Interface changes in a minibinder against a TfoX/Sxy family protein

The target was a TfoX/Sxy family protein from the Terrabacteria group.

Target sequence: MAYDELLAKRVQKTLAACGLEFIERKMFGGIAFMLNGNMCCGIIQDELVLRVGRETAREMIQDDHIRTMDFTGRPMHGFVMVEAEALMNNNSLFEWLEPAISFASSLPPK

Starting binder sequence: NKKRKKLKKRYLKMLKRQHKALARYVRWAARNGVPRSEAEEAVKEFLSLAQRIAEEMDDAELAFFFLVKKKFYQSLLKEVYQ

Co-folded model of the target and the binder:
């Protein structure tokens, strides 16, 4: 089962430092972090998946470090992936997570 | 809603079953000289189905399942057709 457990610990620590209660959902090949029943972010292999909503996703895909998985020819709307190289800068993890935290916090609890 | 949760479970079960069969096929195809492009078409069909279901259901967890499998198959094809 292949997702970066050290990156997962970094996400856990960042969410906790923000005072957020979250639930982890593990699956084969990935882990998702849920805020009040709404997916916020996740990790697939060594990449960070962010659920930011359609408008923010359109803006973020202009960043060189944001990847869409073009294998099927179109992105999943509202989601972006941050490449592993960008995540090596520890100062930026909260900055990457912030749009996803904001989006998930704006949704009604499930 | 109970109806939506039940449908989501049925879709996940179906998609997991199809994934298992597809992963076996891709590994077999690579070993038996099937061109990479042919195996890729089968993978594209599965991923398109998974994506459409996630979008139709408007369900973030189904969307995450799709993203996980998309990455899985990208990596698998690279590994076995190397």

All structures and binding outcomes described here were computed predictions, and none was measured in an experiment.

The first mutant of the binder, F64I, K69I and L77F, was predicted to bind about as tightly as the starting design, which remained the running best. On binder helix 3, Ile64 retained the aromatic ring's contacts with target Met27, Met39, Ile44 and Val49 but no longer reached Gly30, Ile31, Ala32 or Gly42. This greasy pocket appeared to accept a smaller hydrophobic side chain. Binder Phe77 met target Phe71 as leucine had.

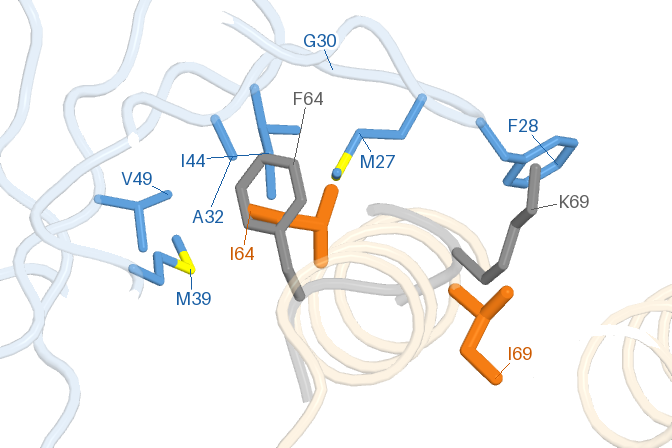
F64I and K69I near target Met27, Phe28, Met39 and Ile44, with old side chains gray, new ones orange and target residues blue. These views use one predicted model apiece and draw its polar contacts as dashes; the text goes by what most predictions agree on, which may be fewer bonds.

With Q51E, E61Q and L67I, the modelled interaction got weaker. Position 51, on binder helix 2, lost its hydrogen bond to the backbone of target Pro75, and position 61, on helix 3, lost its salt bridge to target Arg25. Glutamate's charged side chain cannot donate a hydrogen bond, and these polar losses may have outweighed the wider hydrophobic contacts of binder Ile67.

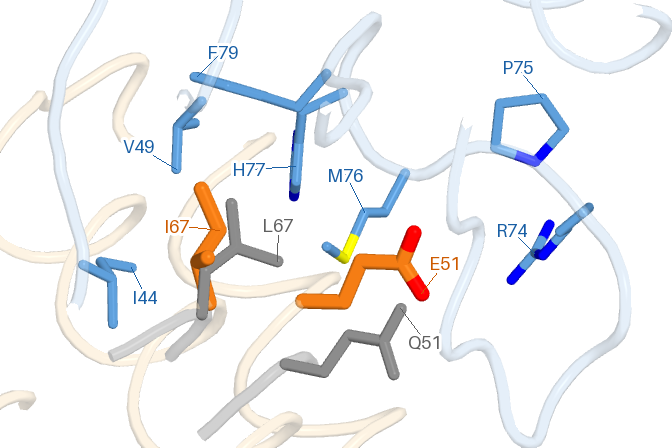
L67I and Q51E beside target Ile44, Pro75, Met76 and Phe79.

A42K, S48T and S75T gave a better predicted binder, which became the running best. Binder Ser75 had only grazed target Gln45, whereas threonine hydrogen-bonded to it and touched target Met1. Binder Gln51 also gained a hydrogen bond to target Thr72. Binder positions 42 and 48 made little or no contact, so Thr75 was the likeliest contributor, though it was not tested alone.

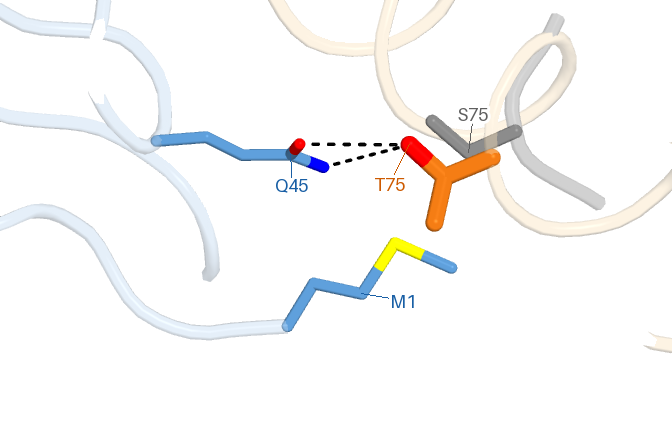
S75T with target Met1 and Gln45.

The mutant carrying K44T, Q51I and F64N was expected to be a far weaker binder. It could not be placed reliably on the target, so only the old contacts offered clues. Asparagine would put a polar amide into the hydrophobic pocket that binder Phe64 had filled, and isoleucine could not reproduce the hydrogen bonds from binder Gln51 to target Thr72, Arg74 and Pro75.

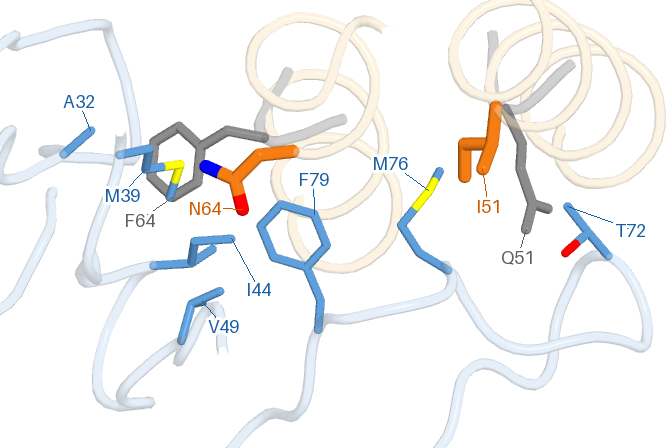
F64N and Q51I laid onto the earlier pose, near target Met39, Ile44, Thr72 and Met76.

For R52Y, F64R and L77T, the predicted effect was strongly negative, and the binding mode was again uncertain. Burying the charge of binder Arg64 among target Met39, Ile44 and Val49 would probably be costly. Binder Thr77 also offered less nonpolar surface to target Phe71 than leucine had.

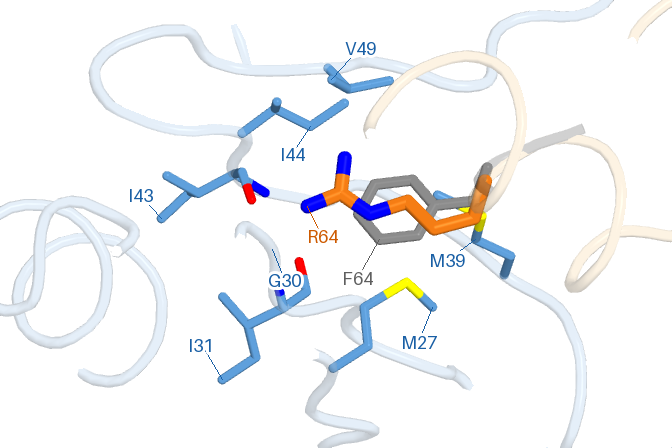
F64R laid onto the earlier pose, among target Met27, Met39, Ile44 and Val49.

K71Q, F72N and L76K left predicted binding essentially unchanged and were not kept. Binder Gln71 traded a salt bridge with target Glu47 for a hydrogen bond to target Gln45, while binder Asn72 left target Met1 and bonded to the backbone of target Phe28. The new polar contacts seemed to roughly repay those given up.

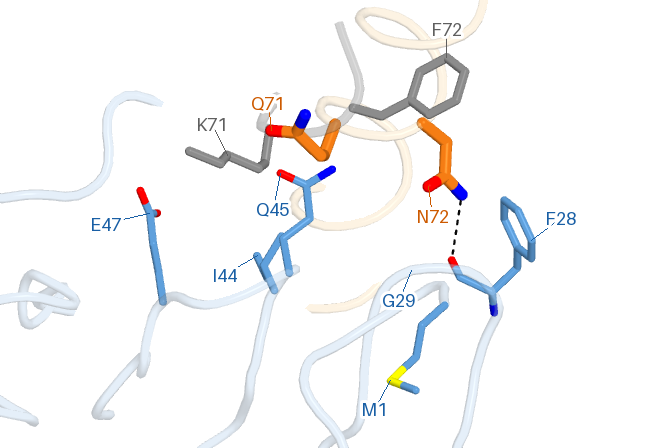
K71Q and F72N near target Met1, Phe28, Gln45 and Glu47.

The L47K, R52K and F65L mutant was predicted to bind much more weakly. Leu47 on binder helix 2 had rested against target Phe71, but lysine lost that ring and only brushed target Thr72. Nearby, binder Gln51 lost its hydrogen bonds to the backbone of target Arg74 and Pro75. A charge at this hydrophobic spot may have loosened the hold on the whole loop.

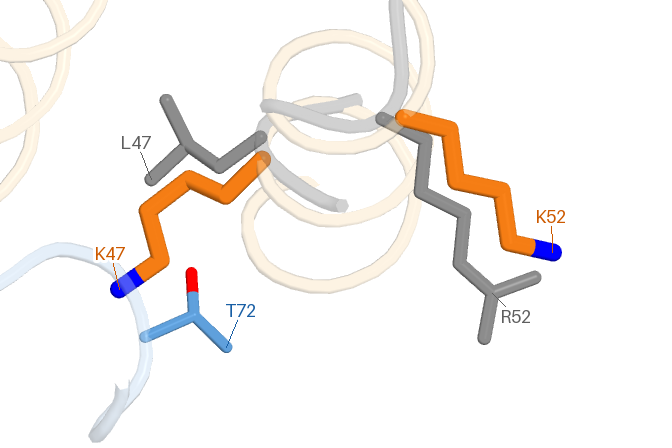
L47K and R52K near target Thr72, with the old binder laid onto the new pose.

F64Y, F66Y and F72L made the modelled interaction stronger and were carried forward in the running best. Binder Tyr64 stayed in the pocket and added hydrogen bonds to the backbone of target Ile31 and Ile43. Binder Tyr66 kept its contact with target Met76 and bonded to target Thr72, while binder Leu72 still touched target Met1. Leu12 and Lys16 of binder helix 1 also came against target Phe28. Each new hydroxyl thus found a partner, although no single change could be credited.

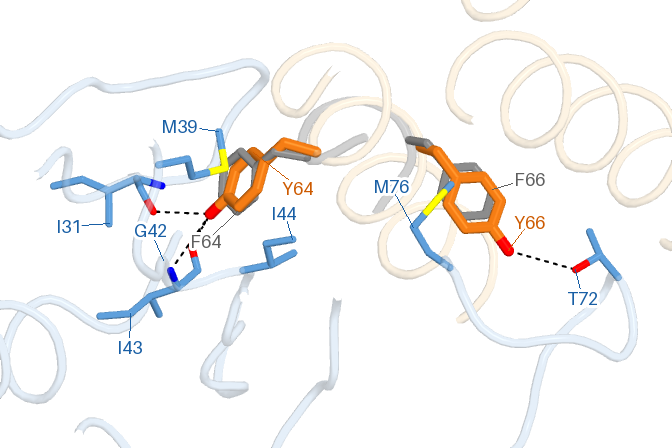
F64Y and F66Y with target Ile31, Ile43, Thr72 and Met76.

A63F, L72M and L77I produced a poorer predicted binder. Binder Phe63 reached target His77 in addition to Met76 and Phe79, but binder positions 43, 47 and 77 all lost touch with target Phe71. A large ring in place of alanine may have pushed the helices away from that loop.

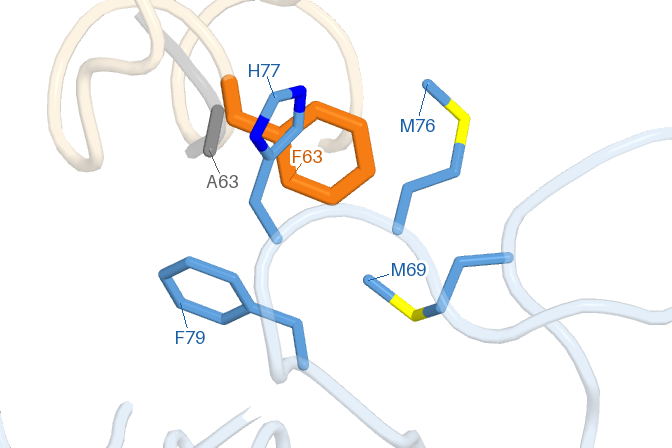
A63F beside target Met76, His77 and Phe79.

The modelled interaction became far weaker with E61V, K70E and Q74L, and the binder shifted on the target. Binder Val61 could not keep the salt bridge to target Arg25, and binder Leu74 lost target Phe71. Binder Lys70 had lain against target Asp70, a contact that glutamate gave up, plausibly through repulsion between the two acids.

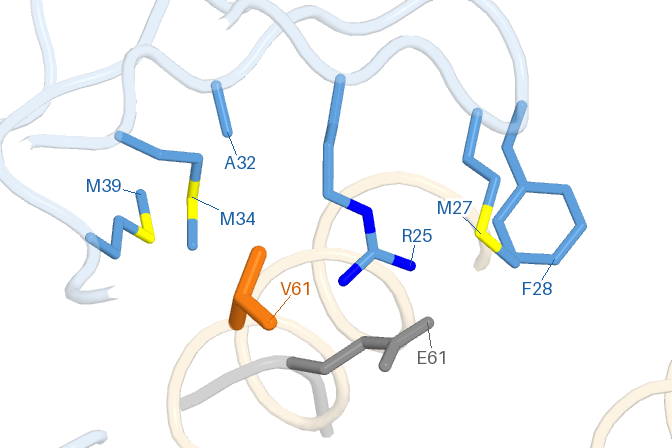
E61V near target Arg25, Met27, Met34 and Met39.

Combining Q51I, F65V and Q74F gave a mutant expected to be a much weaker binder. Binder Ile51 touched target Phe71 and Met76 but made none of glutamine's hydrogen bonds to that loop. Binder Val65 and helix 1 both lost target Phe28, and binder Phe74 found no lasting partner. Hydrophobic contact at position 51 seemed a poor substitute for the amide.

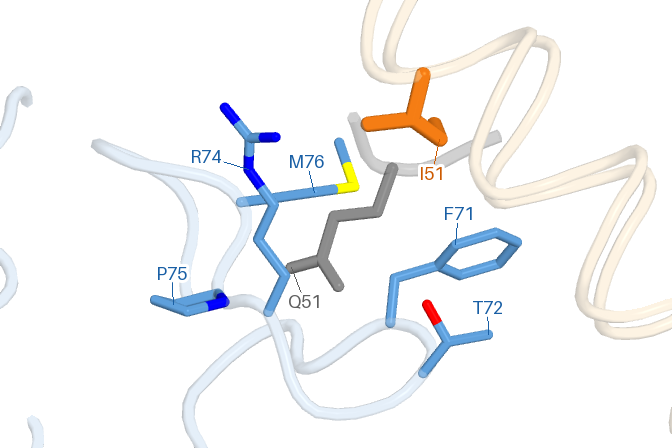
Q51I with target Phe71, Thr72, Arg74, Pro75 and Met76.

The predicted effect of A23V, T48S and Y73F was neutral, and the running best stood. Binder position 23 made no steady contact, position 48 only skimmed target Thr72 with either side chain, and binder Phe73 drew slightly back from target Phe71. These positions appeared peripheral, which also suggested that Thr48 had added little earlier.

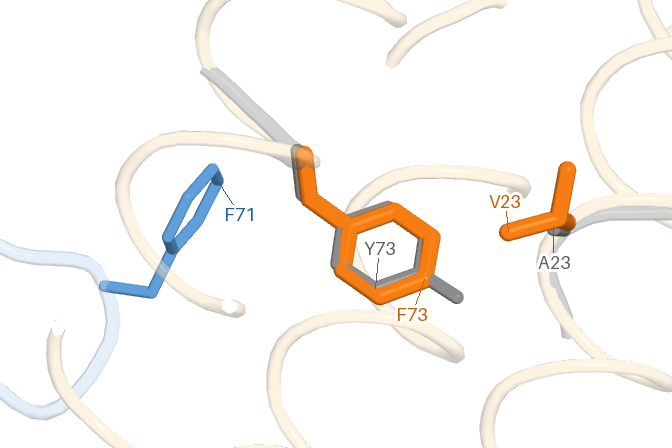
Y73F and A23V, shown with target Phe71.

Y66L, K70A and Y73F together yielded a far poorer predicted binder. Binder Leu66 still met target Met76 but lacked the hydrogen bond to target Thr72, and binder Ala70 no longer reached target Asp70 or Phe71. Binder Phe73 also lost contact. Because Y73F had been tolerated in the previous mutant, the other two changes were the likelier causes.

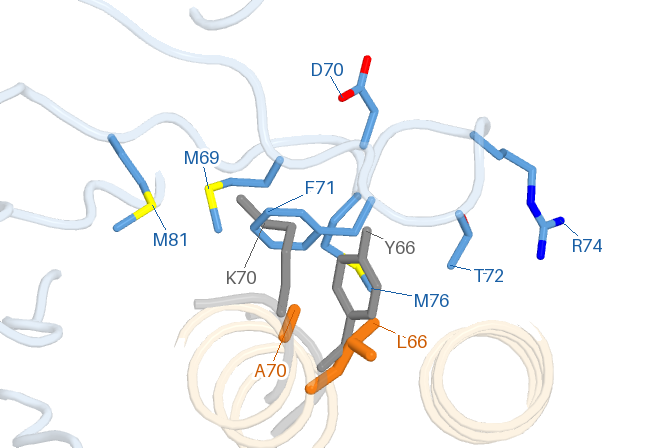
Y66L and K70A near target Asp70, Phe71, Thr72 and Met76.

With E61N, A63I and V68L, the binder was predicted to bind far more weakly. Its neutral Asn61 lost the salt bridge to target Arg25. The larger Ile63 and Leu68 of the binder kept their target neighbours, but binder Gln51 lost its bond to target Thr72 and binder Tyr64 lost touch with target Gly42. Both the missing charge and crowding could have contributed.

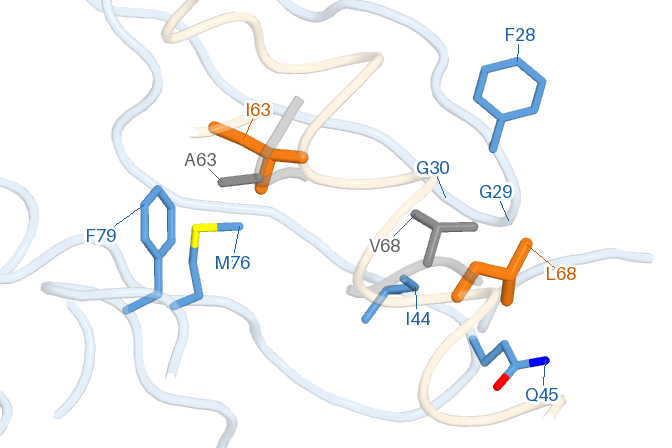
V68L and A63I beside target Phe28, Ile44, Met76 and Phe79.

A60W, F65W and L67T had a large negative predicted effect. Binder Trp60 spread from target Met39 to Met27, Ala32, Met34 and Phe79, and binder Trp65 stayed on target Phe28. However, binder helix 1 lost that same Phe28, binder Thr67 left target Phe79, and binder Tyr66 lost its bond to target Thr72. The bulky indoles may have displaced better contacts than they created.

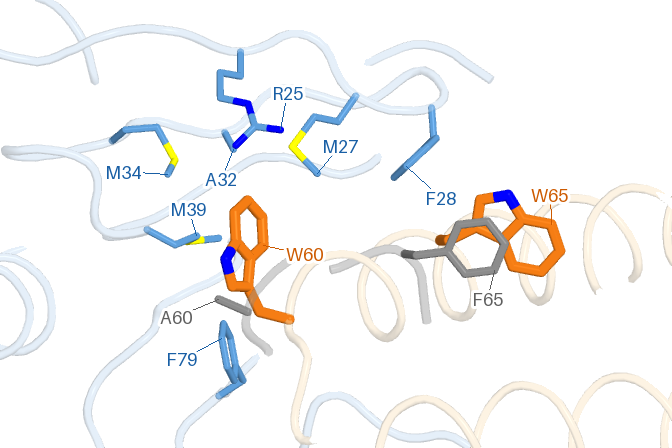
A60W and F65W among target Phe28, Met34, Met39 and Phe79.

The A60D, Y66L and Q74W mutant was expected to be a much weaker binder. Binder Asp60 formed salt bridges with target Arg51 and Lys110 and a hydrogen bond to the backbone of target Met39, gains that did not explain the result. Meanwhile, binder positions 51 and 66 lost their bonds to target Thr72, and binder Lys70 and Tyr73 came off target Phe71. Those losses, and perhaps the cost of stripping water from aspartate, may have dominated.

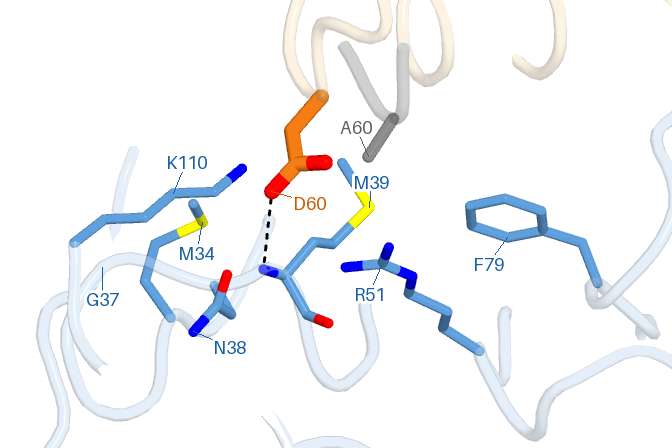
A60D with target Met39, Arg51 and Lys110.

V43I, L47I and L77P weakened the modelled interaction. Both new isoleucines on binder helix 2 still touched target Phe71, but binder Pro77 did not. Proline probably disturbed the end of helix 3, consistent with the lost hydrogen bond from binder Thr75 to target Gln45.

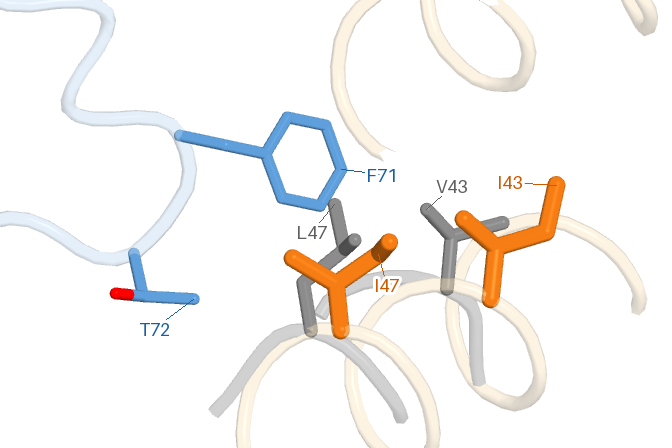
L47I and V43I beside target Phe71 and Thr72.

The mutant with R52N, Y64F and K70M was predicted to bind more tightly and became the running best. Binder Arg52 had sat close to the similarly charged target Arg74, whereas asparagine hydrogen-bonded to it, plausibly turning repulsion into attraction. Binder Met70 settled against target Met69 instead of Asp70 and Phe71. Binder Phe64 filled the pocket without tyrosine's hydrogen bonds, suggesting that they were dispensable, although the three changes were not separated.

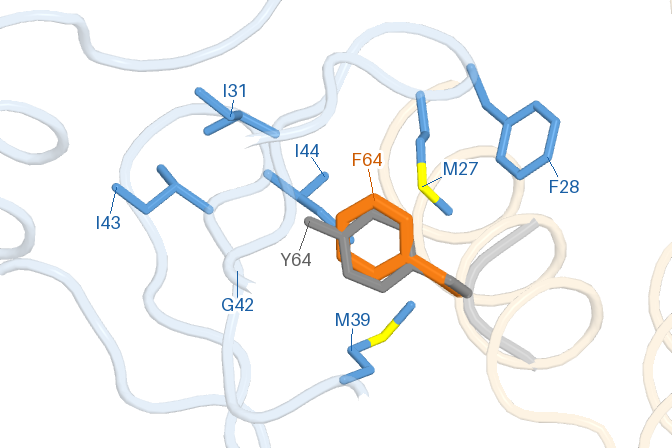
Y64F among target Met27, Ile31, Met39, Ile43 and Ile44.

This mutant was the best design overall, with a confidently modelled interface, and was a far better predicted binder than the start. It carried A42K, S48T, R52N, F66Y, K70M, F72L and S75T.

Final binder sequence: NKKRKKLKKRYLKMLKRQHKALARYVRWAARNGVPRSEAEEKVKEFLTLAQNIAEEMDDAELAFFYLVKMKLYQTLLKEVYQ

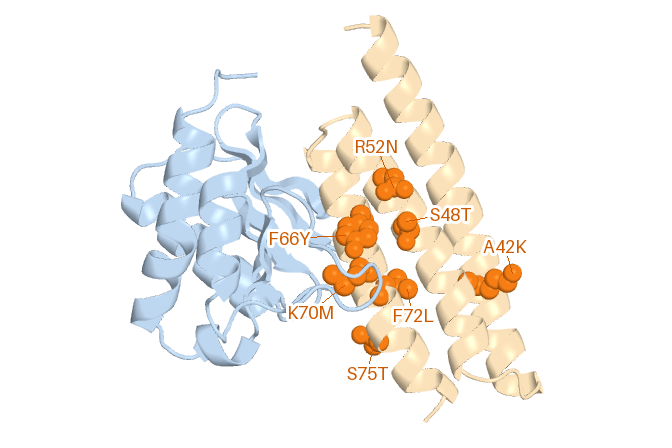
The final complex, with the target pale blue, the binder pale orange and side chains that differ from the start as orange spheres.

Since changes were always made together, preferences at single positions remained inferences. The predictions favored a hydrophobic anchor at binder position 64, in the pocket lined by target Met27, Met39, Ile44 and Val49. Phenylalanine, tyrosine and isoleucine were all accommodated there. Along the target loop from Met69 to Met76, they favored hydrogen-bonding side chains (binder Gln51, Asn52 and Tyr66), a long side chain such as methionine at binder position 70, and nonpolar cover for target Phe71 from binder Val43, Leu47 and Leu77. The best designs also kept alanine at binder positions 60 and 63, along with Glu61, Phe65, Leu67 and Gln74, and used Thr75 to bond to target Gln45.

On the binder, the predictions argued against asparagine or arginine at position 64, a charge at 47, an acid at 60 or 70, extra bulk at 60 or 63, shorter side chains at 66 or 70, and proline at 77. New contacts elsewhere generally did not compensate for losing the hydrogen bonds to the target loop around Thr72.